Student: What surface does this binder cover on its target, the DUF1735 domain-containing protein from Nibribacter?

Target sequence: MKNKFILGSLLALAIGFTSCDFEEEDESYDGPLQVEFDSTPASAYRKSFTLAGATRIDSFKVQLIGPHQSEAINGTIKVDPNAKKITDPNGTNLLLDNAVEGTDFTLTNGGKYIIPANSSFGYVKYTMIKPADGRTKVLGLELQENEKVKVAFNYKTATATFK

Starting minibinder: MKAKVLKVRVGNHNFSLRLLKLPDGVRVYFYENGMLIDKYFVELNPEAAEKFIEKFKKKFREIVREDGLDLEKILEKITSYLKKYFREAA

Structure prediction before any mutation:
């Protein structure tokens, strides 16, 4: 083990070769429960719509990262006032606006969601309103922490872009 | 919770796959050089595992473009590990 490890490590570090170094580790995670927006597929948390009617109802799926809980998890979201920065970071789309609550969308139950006991998923439900001004709107939602759950760093924000 | 972390160095790419077994499936986090580049959720059935492996292979090929690498042999090694992992997780 020592001889093979030393040789393998030196080859991997010293030569910088075109071959593959392949390692497996076990990891235990004892940190807090987390929630994140489902990103499988990527379109699940970065959605786009062309509205055919006056409104369209949709939801973002929230996943518990951790074991099932014996009690329901009650979660909340915040509207991201700068959602267009997520979808258009360089500001190249001059017809893109941050969506305005009440005008461009509404949130079912104020955006509150429930992950039921002994399950992994909850849903943030919203209704998009067809823009009257010919512009494209982007709604951004941000998961909020509470006493029971933290928010996973990478997928705390979801967006819906609609026209 | 328990995770398997598979680290793969290919040229200047330091990849890692973090495979987190959850009650409803496996959450996969795919990193390159310390940055999360993709995330997957794989249900505990052979069809879901196969679909994930094909998506992973496509993504991997899009990233690793260097000449002189035996990319398919590298992928065979990674996917052989993943197939075993998903069989055991199911």
């Amino acid at each position: 083990m020592k001889n093979k490890f030393i040789l393998g490590s030196l080859l991997a570090l010293a030569i910088g070769f075109t071959s593959c170094d392949f390692e497996e580790e076990d990891e235990s995670y004892d940190g807090p429960l987390q929630v994140e927006f489902d990103s499988t597929p990527a379109s699940a948390y970065r959605k786009s719509f062309t509205l055919a009617g006056a409104t369209r109802i949709d939801s973002f799926k929230v996943q518990l990262i951790g074991p099932h809980q014996s009690e329901a998890i009650n979660g909340t979201i915040k509207v991201d006032p700068n959602a267009k920065k997520i979808t258009d970071p360089n500001g190249t789309n001059l017809l893109l606006d941050n969506a305005v609550e009440g005008t461009d969308f509404t949130l079912t139950n104020g955006g509150k969601y429930i992950i039921p006991a002994n399950s992994s998923f909850g849903y943030v439900k919203y209704t998009m309103i067809k823009p009257a001004d010919g512009r494209t709107k982007v709604l951004g939602l941000e998961l909020q922490e509470n006493e029971k759950v933290k928010v996973a760093f990478n997928y705390k924000t979801a967006t819906a872009t609609f026209k | 919770m328990k995770a398997k972390v598979l680290k793969v160095r290919v040229g200047n790419h330091n990849f890692s796959l973090r495979l987190l077994k959850l009650p409803d499936g496996v959450r996969v986090y795919f990193y390159e050089n310390g940055m999360l580049i993709d995330k997957y959720f794989v249900e505990l059935n052979p069809e879901a595992a196969e679909k994930f492996i094909e998506k992973f292979k496509k993504k991997f090929r899009e990233i690793v473009r260097e000449d002189g690498l035996d990319l398919e042999k590298i992928l065979e090694k990674i996917t052989s590990y993943l197939k075993k992992y998903f069989r055991e997780a199911a």

Tutor: It covers a very acidic strand and a neighboring patch of polar and hydrophobic side chains. The binder's first strand pairs, backbone to backbone, with target residues D21 to Y29, while its third and fourth strands lie near target E36, Q63 and Y155. All structures and binding effects here are computed predictions, not experimental measurements.

Student: Call the best design so far the template. Its R18, on the second strand, forms a salt bridge with target E27. Which way does affinity move with R18Y?

Tutor: Downward, by prediction. The variant cannot be placed reliably, so its contacts are unknown. A neutral tyrosine cannot keep the salt bridge, which may explain the loss.

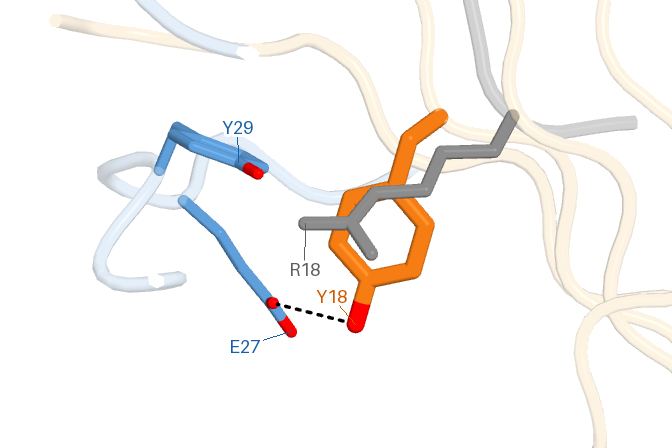
R18Y is shown near target E27 and Y29, with the old side chain gray, the new one orange and target residues blue. Each close-up shows one of several predicted models, with close polar atoms joined by dashes; some don't hold up in repeat predictions, and the text doesn't count them.

Student: Binder R9, on the first strand, makes a backbone hydrogen bond with target D21. Is R9A harmful or helpful to the complex?

Tutor: Harmful, the predictions say, and the binding position becomes uncertain. Alanine could make the same backbone bond, so the cost may lie in losing positive charge or strand preference.

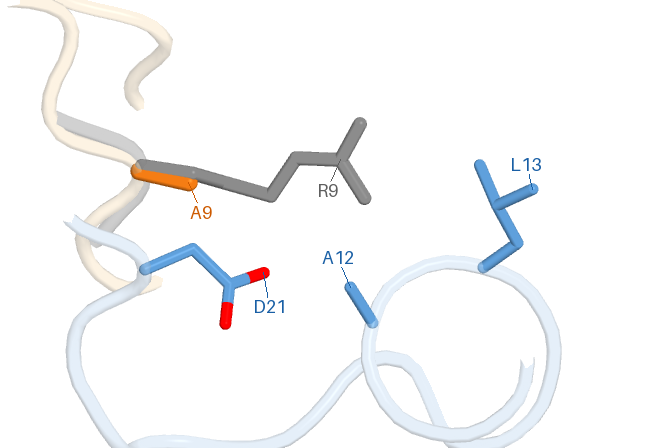
R9A is shown near target A12, L13 and D21, with the variant laid onto the template's pose.

Student: Binder L6, on the first strand, and K77, on the second helix, both rest against target F22. Would you expect L6E/K77F to help engagement?

Tutor: No, it should hinder engagement. No trustworthy arrangement emerges. Glutamate beside an acidic strand may be repelled, but the effects of the two substitutions cannot be separated.

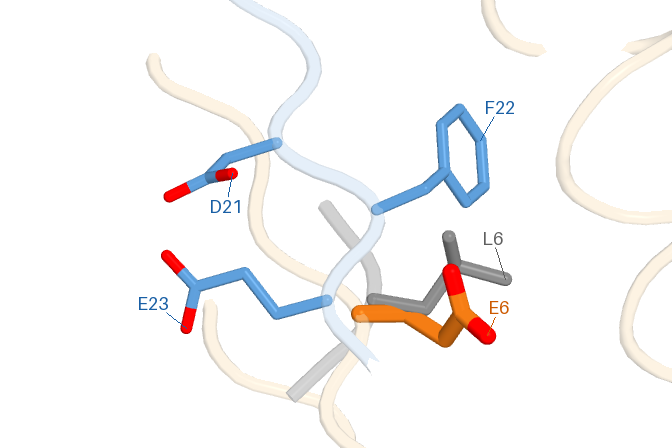
L6E is shown near target D21, F22 and E23.

Student: Binder R27, on the third strand, forms salt bridges with target E36 and D38 and a hydrogen bond with Q63. With R27K, would the complex be more or less stable?

Tutor: More stable, as modelled, so this variant becomes the template. Lysine keeps those interactions and also packs against target Q63. Its slimmer tip may fit better while supplying the same charge.

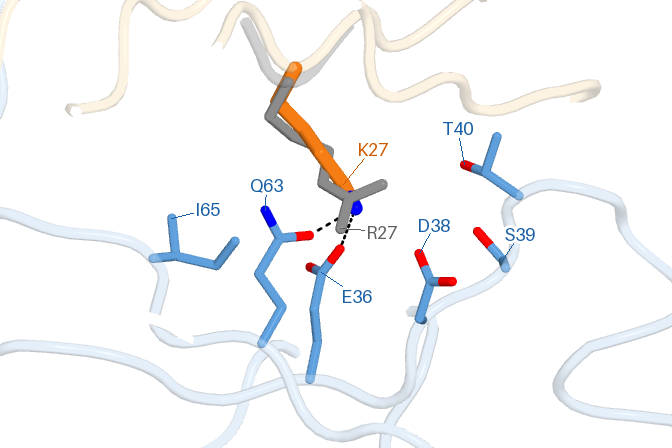
R27K is shown among target E36, D38, S39, T40, Q63 and I65.

Student: Binder K7 pairs with the backbone of target E23 and forms a salt bridge with E25. Binder Y81, on the second helix, touches and hydrogen-bonds to target E24. How does K7Y/Y81F change binding?

Tutor: It boosts predicted binding, and both substitutions join the template. Y7 keeps the backbone pairing, lies against target E23 and E25, and hydrogen-bonds to E25. F81 still touches target E24, without the hydrogen bond. Binder K4 loses its salt bridge to E24, and binder L6 its packing on target F22. The broad ring of Y7 may outweigh these losses, though neither substitution can take the credit alone.

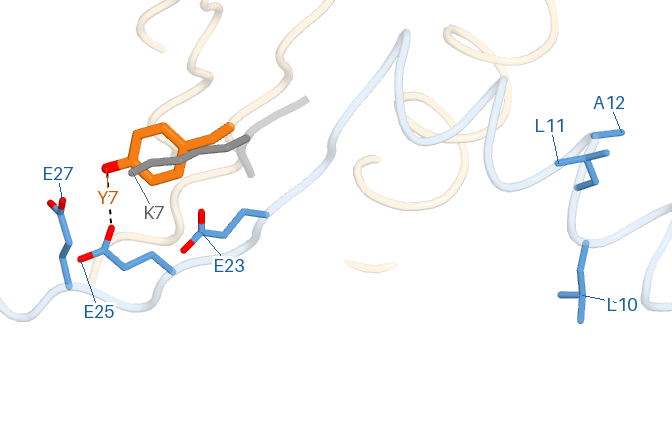
K7Y is shown with nearby target residues, including E23, E25 and E27.

Student: Binder P23 sits in a loop against target H68. Where does affinity go with P23R?

Tutor: Sharply downward in the prediction, with no dependable placement of the binder. Proline's rigid ring may hold the loop in a shape that flexible arginine cannot maintain.

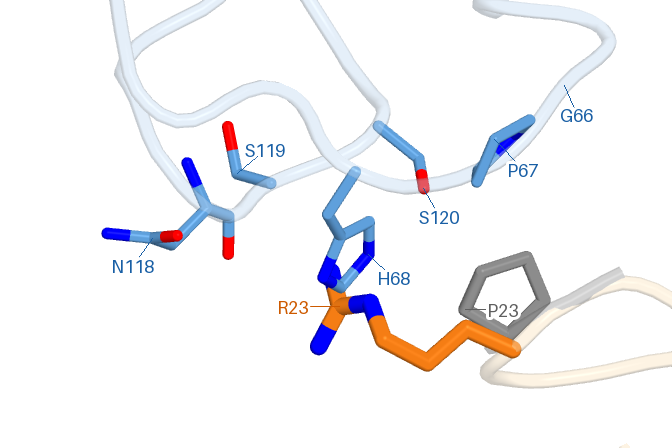
P23R is shown near target G66, P67, H68 and S120, with the variant laid onto the template's pose.

Student: Binder K77 leans on target F22. Does K77L help or harm the complex?

Tutor: It is predicted to harm it. Leucine still touches F22, while binder M1 loses contact with target P67. Both variants that replace K77 with a hydrophobic residue fare worse, so its charge may matter near this acidic strand, but the local contacts do not settle it.

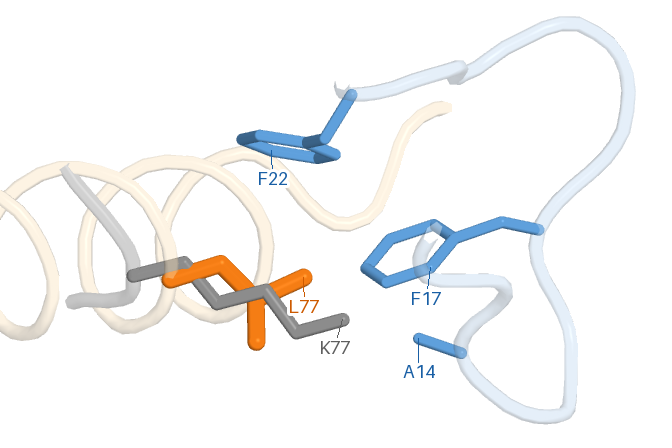
K77L is shown near target A14, F17 and F22.

Student: Binder L6 now only grazes target F22, E23 and E24, while binder Y7 lies along E23 and E25. Should L6V/Y7K help the binder engage?

Tutor: No, it is expected to hinder engagement. V6 packs against target F22, and K7 regains the salt bridge to E25 but lacks the ring's packing. Binder K4 also loses packing on target D26, and binder R9 a salt bridge to target D21. This fits a useful role for Y7, although the valine could also be responsible.

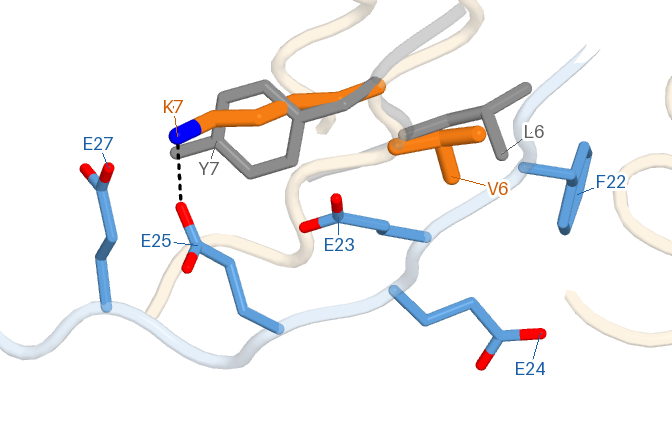
L6V/Y7K is shown along target F22, E23, E24, E25 and E27.

Student: Binder K4, on the first strand, packs against target D26 and forms a salt bridge with it. Would K4F make the complex more or less stable?

Tutor: Much less stable, by prediction, and the geometry is too uncertain to give contacts. Phenylalanine probably leaves the aspartate facing a bulky nonpolar ring with no charge to balance it.

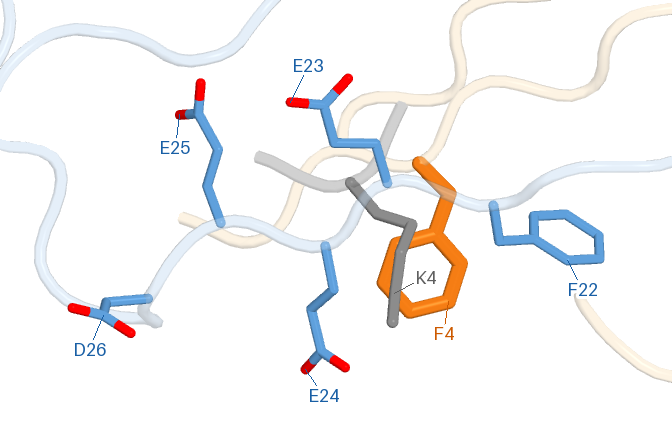
K4F is shown beside target residues F22 through D26.

Student: Binder V5 pairs with the backbone of target E25 and rests on E27. Briefly, what does V5G do to binding?

Tutor: It erodes modelled binding. The backbone bond survives, but the packing on E27 disappears, and binder I74 and I78 lose their contacts with target C20 and F22, respectively. Glycine's flexibility probably loosens the strand as well.

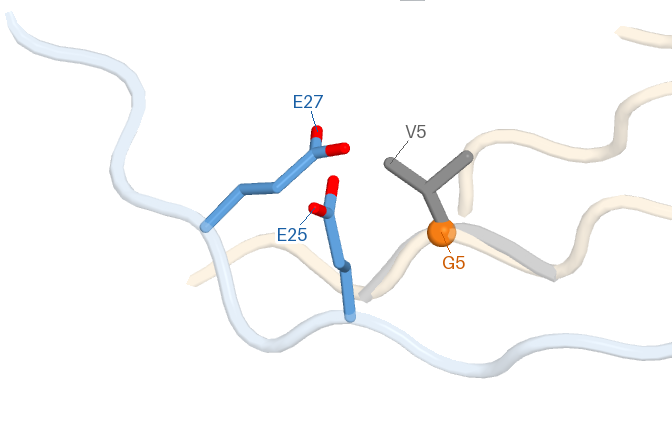
V5G is shown near target E25 and E27, with the template laid onto the variant's pose.

Student: Binder K39, on the fourth strand, forms a salt bridge with target E36, bonds to the backbone of F37 and touches Y155. In which direction does K39D move affinity?

Tutor: Strongly upward, as computed, and this becomes the template. The binder shifts. D39 hydrogen-bonds to the backbone of target F153 and N154 and to the N154 side chain, packs against F153, and uses its own backbone to bond with N154 and Y155. Binder R18 and L20 settle onto target Y29, and binder L22 onto target G66.

A short carboxylate is good at accepting hydrogen bonds from a loop's backbone. Those bonds and the new packing apparently outweigh the like charge of nearby target E36 and the lost contacts, including binder K27's salt bridge to target D38.

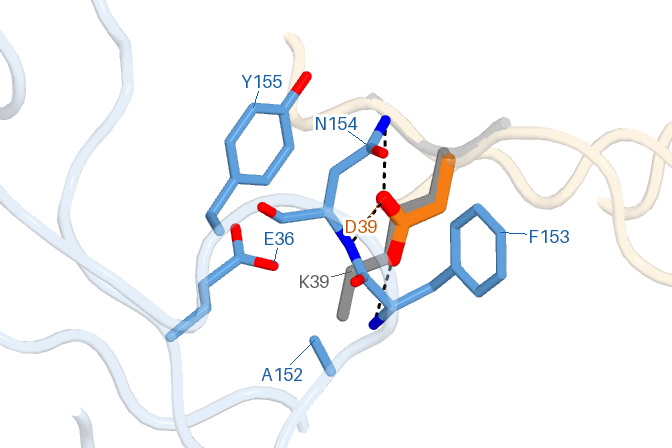
K39D is shown near target E36 and A152 through Y155, with the previous template laid onto the new pose.

Student: Binder K55, on the first helix, just brushes target Y155. Is K55Y helpful or harmful?

Tutor: Harmful, in the model. Tyrosine finds no lasting contact with the target. Elsewhere, some contacts appear and others vanish, including binder L36 against target F153, but they offer no clear explanation.

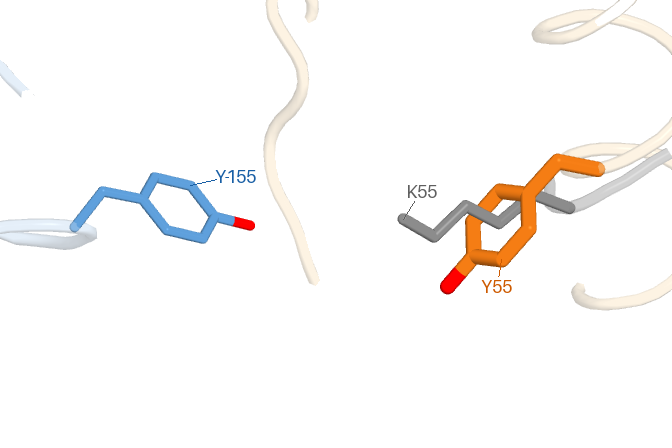
K55Y is shown with target Y155.

Student: Binder L22, on the second strand, nestles against target I65 and G66. Would you expect L22F to aid engagement?

Tutor: No, it should hinder it severely. Phenylalanine touches I65 but loses G66, and packing also disappears between binder M1 and target P67, and between binder Y7 and target E23. The ring may be the wrong shape for this spot.

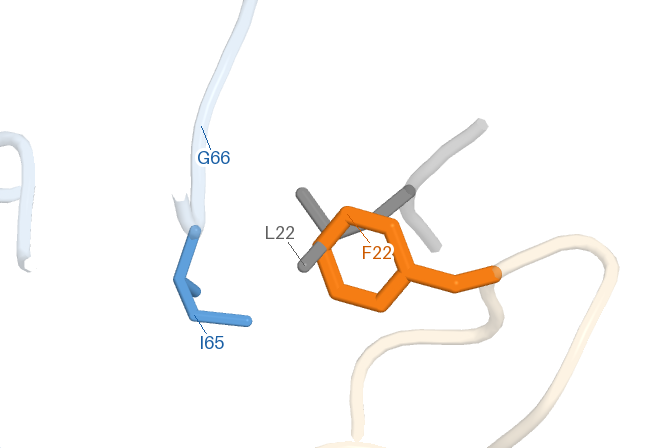
L22F is shown beside target I65 and G66.

Student: If L22H replaced that same leucine against target I65 and G66, would the complex gain or lose stability?

Tutor: It is predicted to lose a great deal. Histidine touches both residues and even hydrogen-bonds to the G66 backbone, while binder E43 loses its bond to target T40. Since both rings do poorly, the site seems to prefer leucine's branched aliphatic shape.

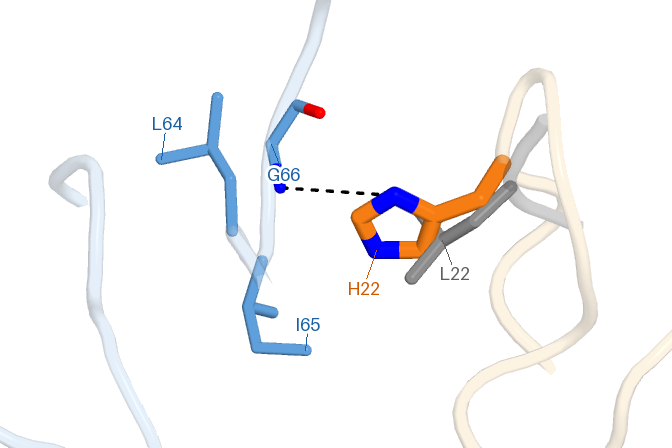
L22H is shown beside target L64, I65 and G66.

Student: Binder F41, on the fourth strand, lies against target Q63 and I65. How does F41Q alter binding?

Tutor: It leaves predicted binding about as is, so the template stays. Glutamine instead hydrogen-bonds with target E36, S39 and the F37 backbone, and its own backbone bonds to Y155. Binder L22 moves off target I65 and G66 onto Q63. The new polar contacts may roughly repay the lost packing.

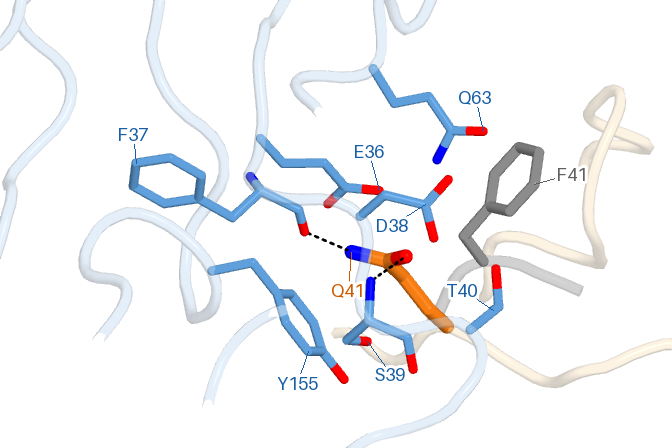
F41Q is shown among target E36 through T40, Q63 and Y155.

Student: Which design comes out best overall?

Tutor: The one carrying K7Y/R27K/K39D/Y81F, which is predicted to bind far better than the starting design, with a confidently modelled interface.

Final sequence: MKAKVLYVRVGNHNFSLRLLKLPDGVKVYFYENGMLIDDYFVELNPEAAEKFIEKFKKKFREIVREDGLDLEKILEKITSFLKKYFREAA

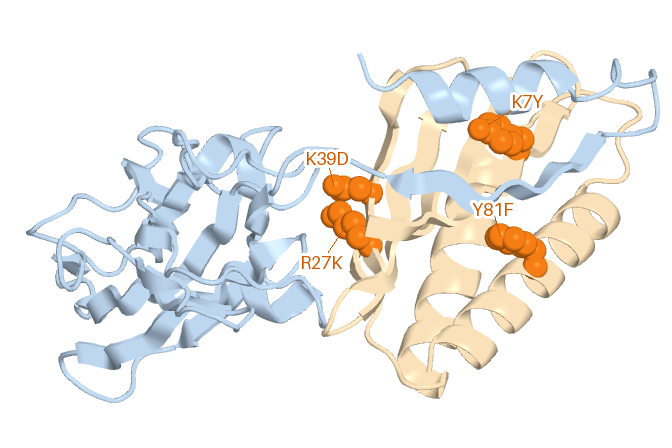
The whole final complex is shown with the target pale blue, the binder pale orange and the side chains of K7Y/R27K/K39D/Y81F as orange spheres.

Student: So what does this target want from a binder?

Tutor: The predictions favor a first strand paired with target D21 to Y29, carrying a positive K4 for target D26 and a strand-forming V5 against target E27. Aromatic Y7 and F81, favored as a pair, cover the target's glutamates, while binder V8, K77 and I78 surround target F22.

On the neighboring patch, they favor aliphatic L22 against target I65 and G66, proline at binder position 23 against target H68, lysine at 27 for target E36, and aspartate at 39 to bond with the target's F153 to Y155 loop. Binder position 41 accepts either phenylalanine or glutamine.

They argue against rings at binder position 22, glycine at 5, arginine at 23, and uncharged replacements for K4, R9, R18, K55 or K77. Positive charge generally seems worth keeping against this acidic surface, but at position 39, hydrogen bonds and a shifted fit appear to count for more than a salt bridge.